# Editing an antibody Fv against steroid Delta-isomerase

The starting design is an antibody Fv modelled on steroid Delta-isomerase from *Pseudomonas putida*.

Target sequence: MNLPTAQEVQGLMARYIELVDVGDIEAIVQMYADDATVEDPFGQPPIHGREQIAAFYRQGLGGGKVRACLTGPVRASHNGCGAMPFRVEMVWNGQPCALDVIDVMRFDEHGRIQTMQAYWSEVNLSVREPQ

Starting design: VH: QVQLQESGPGLVKPSQTLSLTCSFSGFSLSDDVVGVGWIRQPSGKGLEWLAHIWSDDDKYYNPSLKSRLTISKDTSKNQVSLKITSVTAADTAVYFCAHIGGGPNAFDYWGQGTLVTVSS VL: DIQMTQSTSSLSASVGDRVTITCRASQSSSYSLNWYQQKPGKAVKLLIYYSKILQSGVPSRFSGSGSGTDYTLTISSLQQEDFATYFCQQYYNGVATFGQGTKLEIK

The predicted pose of the binder on its target:
């Protein structure tokens, strides 16, 4: 794939959320460029490369039930970038929580995520009532 | 019910290798995204994280001590071990092992600790 | 590396007091901040994770807050069993870092 079009960015970013929702760590990592960076939350030092990114997703998404969904449409630009609002719902040590996030991604000329910045802080984290 | 217990030599001479074992129950390192870490506390001082190991064999070490530390697991025995080489009096401490789970990456269950004294 | 600073090493208080313990991170945005309680002769206990979420079984008089680099643990009405040492801790990219601890003593 060349540099993704705005429509392709929308599809790629929606696919990323689907993979987070099912917790498919290997498939998520395969969406990243080999030398990609992740800043999650944005403002932390970046982590580099697929090995560190894989460990990050295993440790962040593991240990409990994780569900993710878009909360609005993916915004995509003409230069292979996009931003999307989504919510992650999780249970840690029996405690249901939710996190509201905006991810900003830049894709490379092969259609892989080159940079990812996740905008969130403690003000976006809430305790949910058990269902 | 998660329980962890440390065992170690009690007394170690300087320059020797300190070997510690954490035995646990209530979880298994065959489970998804579970880990065991080692934290130490010298007398009258704070907690210092040493290392932890995940169920998928990912290992992390305190950067200031990394060259002296080796962590390993034995999933069938429900054990995690830590070795610290070339010990000195500065390694005298209570050594704890603790469960760490994915998500918050917090040490949510701890052993009672075992005292190790480095003395000539 | 991220350093965690608890500027108060010891704090005296009475049963019934409201107590605040502070923790500062060397970098401006940490959200994997946890709080622990240590009593002599007992296992260390996780109180709070993600700066504000109570661990199951922790009394509601404990609360956590903070943003950027500054975080607090609050005990709204101190009980006899709350006299202990309290540690903050951050986890980022495989590295765990503890603060120095704050000992809470009987006044």
């Amino acid at each position: 794939m060349n540099l993704p079009t705005a429509q392709e960015v929308q599809g790629l970013m929606a696919r990323y959320i689907e993979l987070v929702d099912v917790g498919d760590i290997e498939a998520i990592v395969q969406m990243y460029a080999d030398d990609a960076t992740v800043e999650d939350p944005f403002g932390q030092p970046p982590i580099h490369g697929r090995e560190q990114i894989a460990a990050f997703y295993r440790q962040g998404l593991g240990g409990g039930k994780v569900r993710a969904c878009l909360t609005g449409p993916v915004r995509a630009s003409h230069n292979g970038c996009g931003a999307m609002p989504f919510r992650v719902e999780m249970v840690w040590n029996g405690q249901p929580c939710a996190l509201d996030v905006i991810d900003v991604m830049r894709f490379d000329e092969h259609g892989r995520i080159q940079t990812m910045q996740a905008y969130w802080s403690e003000v976006n984290l809430s305790v949910r009532e058990p269902q | 019910q998660v329980q962890l217990q440390e065992s170690g030599p009690g007394l170690v001479k300087p320059s020797q290798t300190l070997s510690l074992t954490c035995s646990f129950s209530g979880f298994s390192l065959s489970d998804d995204v579970v880990g065991v870490g080692w934290i130490r506390q010298p007398s009258g001082k704070g907690l210092e994280w040493l290392a932890h190991i995940w169920s998928d064999d990912d290992k992390y070490y305190n950067p200031s001590l990394k060259s002296r530390l080796t962590i390993s697991k034995d999933t069938s025995k429900n054990q995690v071990s830590l070795k610290i080489t070339s010990v000195t009096a500065a390694d005298t401490a209570v050594y704890f092992c603790a469960h760490i789970g994915g998500g918050p990456n917090a040490f949510d269950y701890w052993g009672q600790g075992t005292l190790v004294t480095v003395s000539s | 590396d991220i350093q965690m600073t608890q500027s108060t090493s010891s704090l005296s208080a009475s049963v019934g007091d409201r107590v605040t313990i502070t923790c500062r991170a060397s970098q401006s945005s940490s959200y994997s901040l946890n709080w622990y309680q240590q009593k002599p002769g007992k296992a260390v206990k996780l109180l709070i994770y993600y700066s504000k979420i109570l661990q199951s079984g922790v009394p509601s008089r404990f609360s956590g807050s903070g943003s950027g680099t500054d975080y607090t643990l609050t005990i709204s009405s101190l009980q006899q069993e709350d006299f202990a040492t309290y540690f903050c801790q951050q986890y980022y990219n495989g590295v765990a870092t503890f603060g120095q601890g704050t000992k809470l003593e009987i006044k």

Binder residues carry H: or L: for the heavy or light chain and are numbered sequentially along each; target residues have no prefix. All structures and changes in binding are computed by a model that assesses predicted interfaces, and none is measured.

The heavy chain sits against a target helix, where H:Asp56 and H:Asp58 form salt bridges with Arg58, and H:Trp54, H:Tyr60 and H:Gly103 gather around Gln59. Trp92 meets H:Pro104, L:Tyr49 and L:Tyr50. The second light-chain loop covers Leu125, while the first and third reach the target loop bearing Pro41 and Pro45.

## H:Thr102, L:Asp52 and L:Gln91

With threonine in place of H:Gly102, aspartate in place of L:Lys52 and glutamine in place of L:Tyr91, the mutant is a poorer predicted binder than the start. The original lysine hydrogen-bonds to the backbone of Glu122 and Leu125, and the tyrosine to Gln59. Losing either could matter, but the mutant cannot be placed reliably.

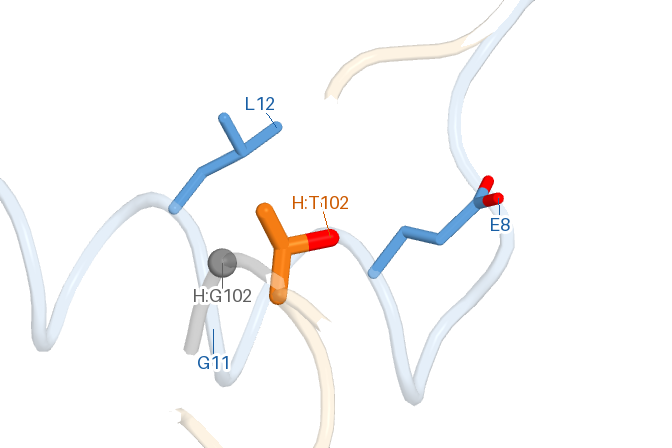
Threonine (orange) in place of H:Gly102 (gray) is shown with target Glu8, Gly11 and Leu12 (blue), the old binder overlaid on the new pose. In every panel, a dashed line is a polar contact in that particular model; the discussion ignores those that don't recur across predictions.

## L:Glu52

Glutamate in place of L:Lys52, on its own, gives a poorer predicted binder than the start. Its pose is uncertain, but a carboxylate cannot donate lysine's hydrogen bonds and may be repelled by Glu122.

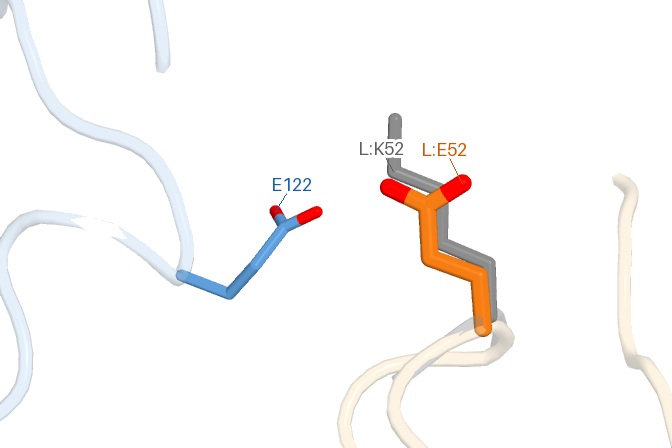
Glutamate in place of L:Lys52 is overlaid beside Glu122.

## L:Gly31, L:Phe50 and L:Leu53

Glycine in place of L:Tyr31, phenylalanine in place of L:Tyr50 and leucine in place of L:Ile53 make a far better predicted binder, and all are carried forward. Glycine gives up the tyrosine's packing against Pro41 and Trp120, and neighbouring L:Ser30 now meets Pro41. Phenylalanine retains Trp92 and Leu125 and adds Trp120. Leucine keeps Leu125 but trades Gln95, Cys97 and Val127 for Trp92. Concentrating nonpolar contact around the tryptophans may explain the gain, though no single edit can be credited.

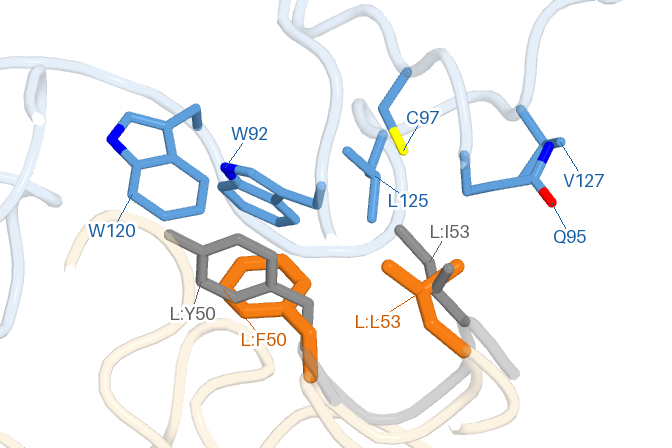
Leucine in place of L:Ile53 and phenylalanine in place of L:Tyr50 appear with Trp92, Trp120 and Leu125.

## L:Val53

Valine in place of L:Leu53 yields a slightly poorer predicted binder than the best design so far. The shorter side chain rests against Val127 instead of Trp92 and Leu125. New hydrogen bonds elsewhere, to Gly63 and Gln95, apparently fall short of compensating.

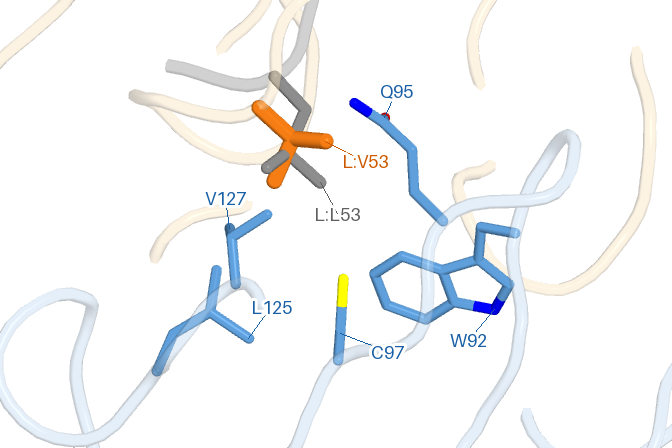
Valine in place of L:Leu53 is shown with Trp92, Leu125 and Val127.

## H:Lys105

Lysine in place of H:Asn105 leaves predicted binding about the same and is not kept. Where asparagine only grazes Gln59, lysine hydrogen-bonds to its backbone, and H:Asp32 gains a salt bridge with Lys65. However, H:Gly103 loses its backbone bond to Gln59, so gains and losses may cancel.

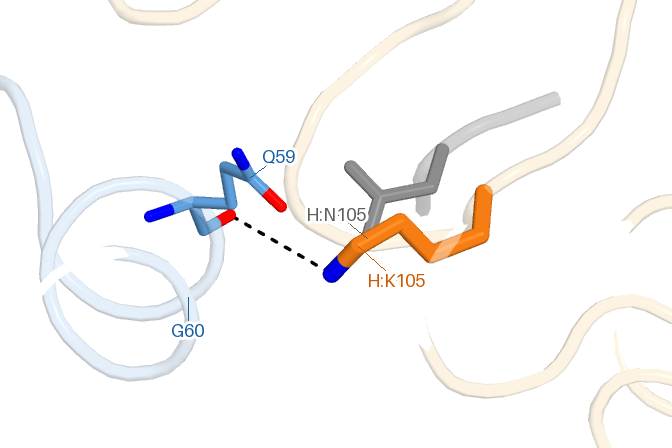
Lysine in place of H:Asn105 appears with Gln59 and Gly60.

## H:Asn58, L:His30 and L:Leu92

Combining asparagine in place of H:Asp58, histidine in place of L:Ser30 and leucine in place of L:Tyr92 produces a far poorer predicted binder. The edits remove a charge paired with Arg58, a small residue against Pro41, and a ring lying on Gln44 and Pro45. No dependable pose emerges to show which matters most.

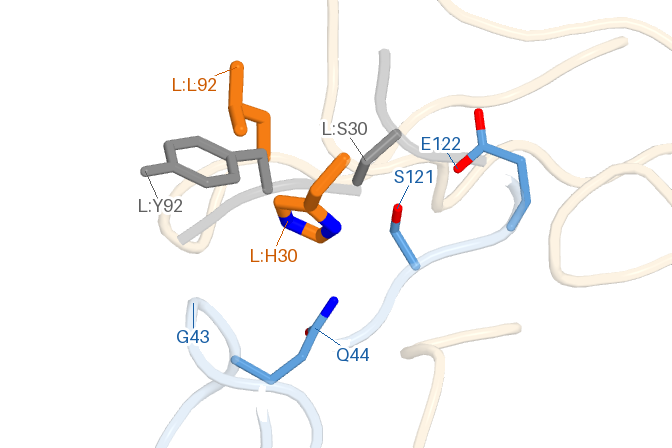
Histidine in place of L:Ser30 and leucine in place of L:Tyr92 are overlaid near Gly43, Gln44, Ser121 and Glu122.

## H:Thr106

With threonine in place of H:Ala106, the mutant is a slightly better predicted binder and becomes the best design so far. Neither residue touches the target consistently, so the contacts do not explain the gain.

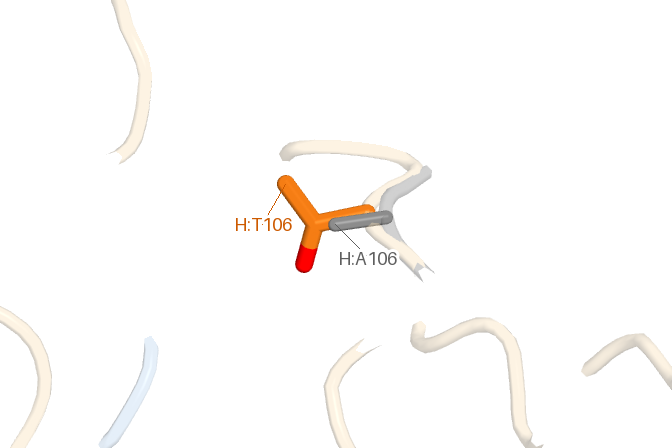
Threonine in place of H:Ala106 is shown with no target residue close enough to draw.

## H:Val58

Valine in place of H:Asp58 makes a poorer predicted binder. The salt bridge with Arg58 disappears, and valine merely brushes Ala55 and Gln59. Hydrogen bonds to Gln59, Glu122 and Leu125 are lost elsewhere, so the cost may extend beyond the missing charge.

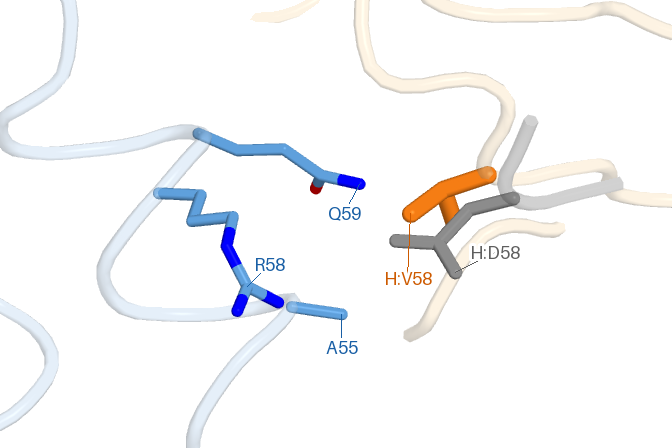
Valine in place of H:Asp58 appears with Ala55, Arg58 and Gln59.

## H:Phe104, L:Val29 and L:Gly30

The mutant carrying phenylalanine in place of H:Pro104, valine in place of L:Ser29 and glycine in place of L:Ser30 is a far poorer predicted binder. Beforehand, the proline lies against Trp92 and L:Ser30 against Pro41, while L:Ser29 hardly engages the target. Removing proline and adding glycine could loosen both loops, but the new arrangement is too uncertain to tell.

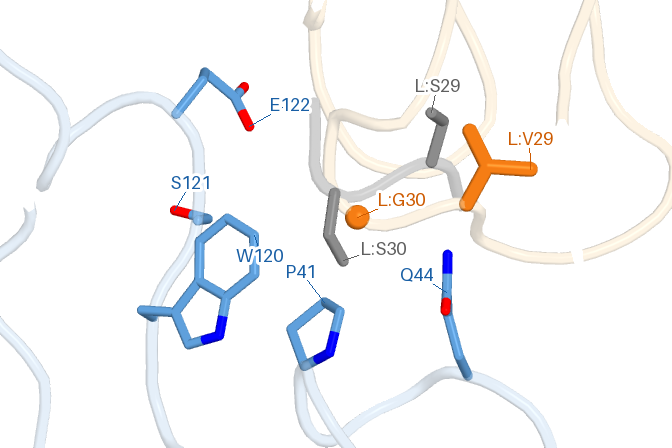
Glycine in place of L:Ser30 and valine in place of L:Ser29 are shown with Pro41, Gln44 and Glu122.

## L:Tyr50

Tyrosine in place of L:Phe50, restoring the starting residue, gives a better predicted binder and is retained. Both rings contact Trp92, Trp120 and Leu125, and L:Gly31 loses a hydrogen bond to Glu122, so the contacts leave the hydroxyl's benefit unexplained. The result suggests that the earlier large gain owes more to L:Gly31, L:Leu53 or both: a successful combination can conceal an unhelpful edit.

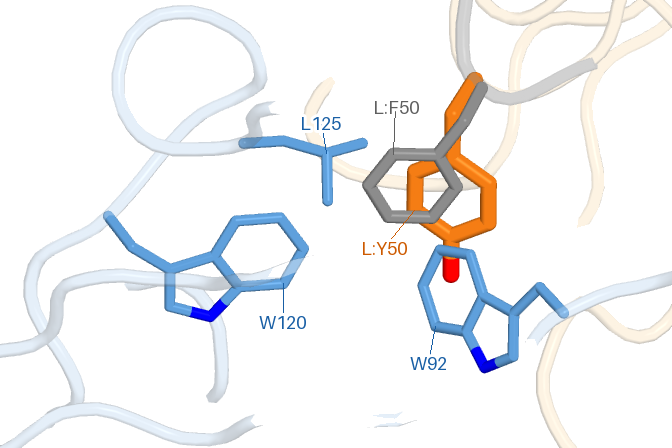
Tyrosine in place of L:Phe50 appears with Trp92, Trp120 and Leu125.

## L:Ala51

With alanine in place of L:Ser51, predicted binding is essentially unchanged, and serine stays. Alanine packs against Glu122, which serine only skims, and L:Tyr92 reaches Ile47, but these additions seem to count for little.

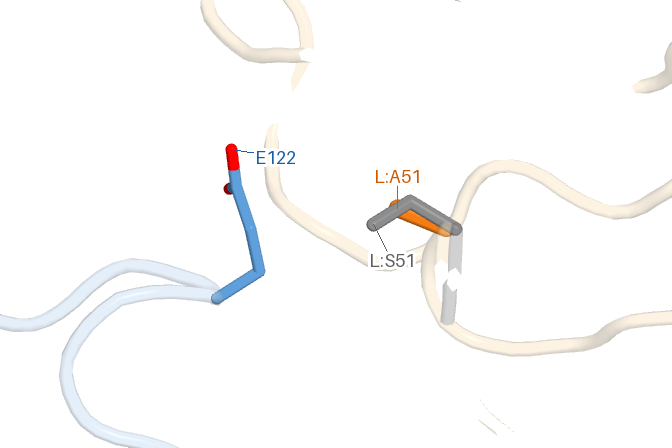
Alanine in place of L:Ser51 is shown beside Glu122.

## H:Tyr105, L:Phe30 and L:Thr49

Tyrosine in place of H:Asn105, phenylalanine in place of L:Ser30 and threonine in place of L:Tyr49 together make a far poorer predicted binder, with no trustworthy pose. L:Tyr49, although a framework residue, packs against Trp92 and Asn93 and hydrogen-bonds to Gln95 and the Trp92 backbone. Threonine is probably too short to do this, though the added rings could also crowd the interface.

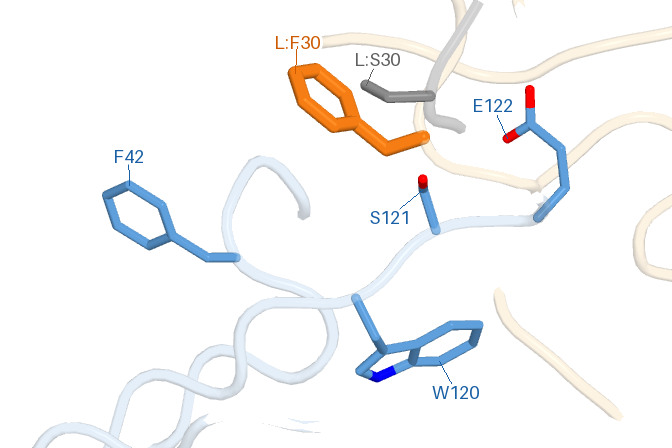
Phenylalanine in place of L:Ser30 is overlaid near Phe42, Trp120, Ser121 and Glu122.

## H:His33, L:Tyr27 and L:Tyr93

Introducing histidine in place of H:Val33, tyrosine in place of L:Gln27 and tyrosine in place of L:Asn93 yields a far poorer predicted binder. In the best design so far, the valine touches Gly62 and the asparagine Ile47, while the glutamine has no lasting contact. Larger rings may not fit, although the model settles on no clear placement.

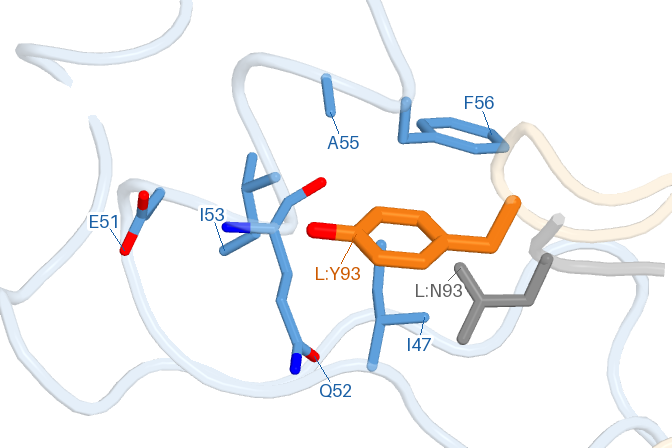
Tyrosine in place of L:Asn93 appears with Ile47, Gln52 and Phe56.

## H:Phe104

Phenylalanine in place of H:Pro104, now alone, gives a far poorer predicted binder. This edit could therefore account for the decline of the earlier combination containing it. The new pose is unreliable, but proline's compact ring plausibly both fits against Trp92 and holds the loop in shape.

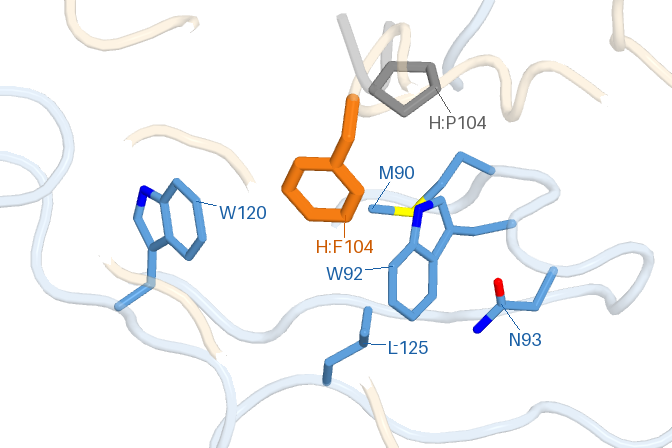
Phenylalanine in place of H:Pro104 is shown with Met90, Trp92 and Trp120.

## L:Val52

With valine in place of L:Lys52, the mutant is a poorer predicted binder. Valine scarcely reaches Glu122 and Leu125, and its side chain cannot hydrogen-bond to their backbone; L:Tyr49 also loses its bond to Gln95. Since neutral and acidic replacements both fare worse, lysine's reach and donor group probably matter.

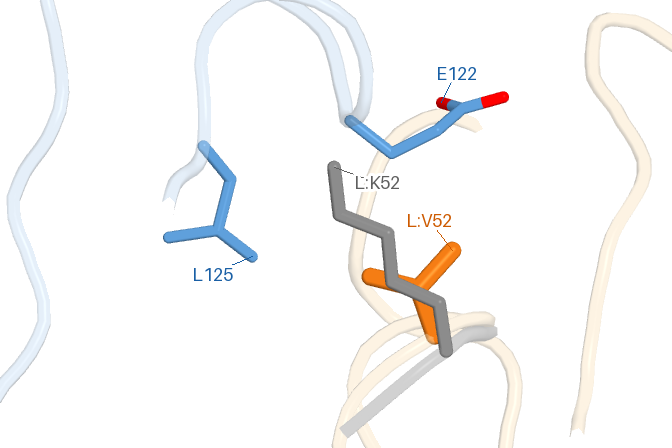
Valine in place of L:Lys52 appears with Glu122 and Leu125.

## L:His30

Histidine in place of L:Ser30 makes a comparable predicted binder and is not adopted. It keeps the Pro41 contact and exchanges a hydrogen bond to Gln44 for packing. H:Asp58 loses its salt bridge, perhaps offset by new light-chain contacts with Glu122. This tolerance points to H:Asn58, L:Leu92 or their combination with histidine as the source of that earlier mutant's decline.

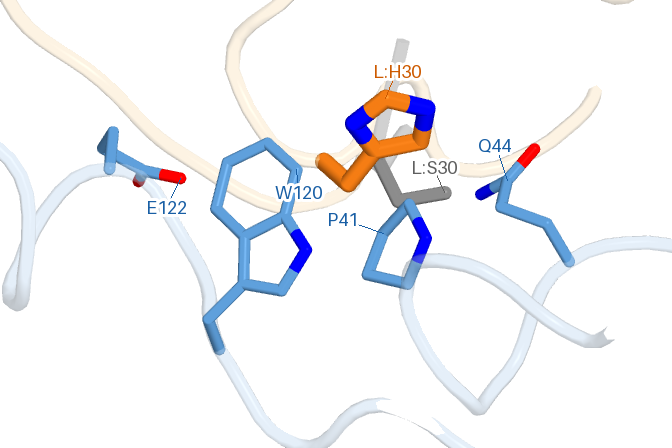
Histidine in place of L:Ser30 is shown with Pro41, Gln44, Trp120 and Glu122.

## H:Met104

Methionine in place of H:Pro104 results in a poorer predicted binder. It keeps contact with Trp92 and adds target Asn93, and new hydrogen bonds form elsewhere. Yet the H:Asp58 salt bridge is lost, along with the bonds from H:Tyr60 to Gln59 and L:Tyr49 to Trp92. As with phenylalanine, a larger residue lacking proline's rigidity may disturb the wider fit.

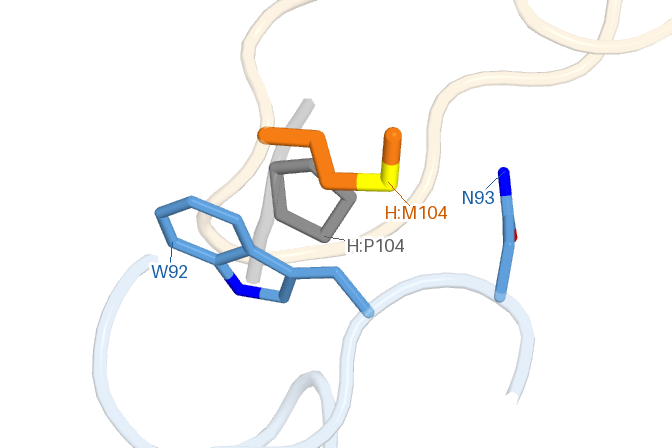
Methionine in place of H:Pro104 appears with target Trp92 and Asn93.

## The design with L:Gly31, L:Leu53 and H:Thr106

The best design overall carries glycine in place of L:Tyr31, leucine in place of L:Ile53 and threonine in place of H:Ala106. It is a far better predicted binder than the start, with an interface modelled at moderate confidence.

Final design: VH: QVQLQESGPGLVKPSQTLSLTCSFSGFSLSDDVVGVGWIRQPSGKGLEWLAHIWSDDDKYYNPSLKSRLTISKDTSKNQVSLKITSVTAADTAVYFCAHIGGGPNTFDYWGQGTLVTVSS VL: DIQMTQSTSSLSASVGDRVTITCRASQSSSGSLNWYQQKPGKAVKLLIYYSKLLQSGVPSRFSGSGSGTDYTLTISSLQQEDFATYFCQQYYNGVATFGQGTKLEIK

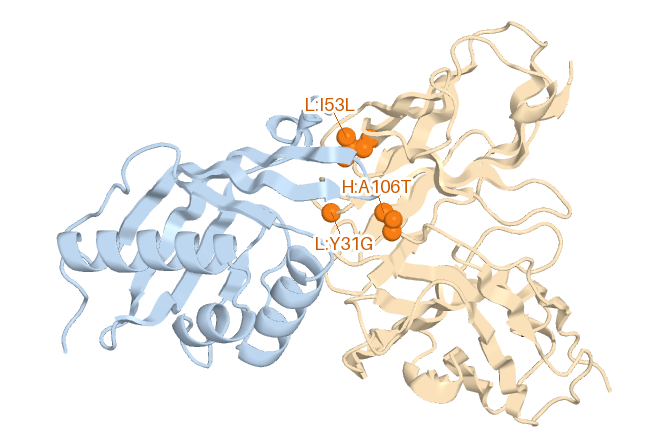
The final complex shows the target in pale blue, the binder in pale orange and the side chains that differ from the start as orange spheres.

The predictions favor covering Trp92, Trp120 and Leu125 with aromatic and aliphatic side chains: tyrosines at L:49 and L:50, leucine at L:53 and compact proline at H:104. Beside this patch they favor a long hydrogen-bond donor, lysine, at L:52. On the helix, the preferred design keeps aspartates at H:56 and H:58 facing Arg58, and aromatic rings at H:54 and H:60 against Gln59. It also keeps L:Tyr92 on Gln44 and Pro45. Glycine at L:31 is supported only in combination, and threonine at H:106 helps slightly.

The edits to avoid are bulky replacements for H:Pro104, acidic or short nonpolar residues at L:52, and valine at H:58 or, more mildly, L:53. Added contacts do not reliably improve predicted binding when they displace existing ones.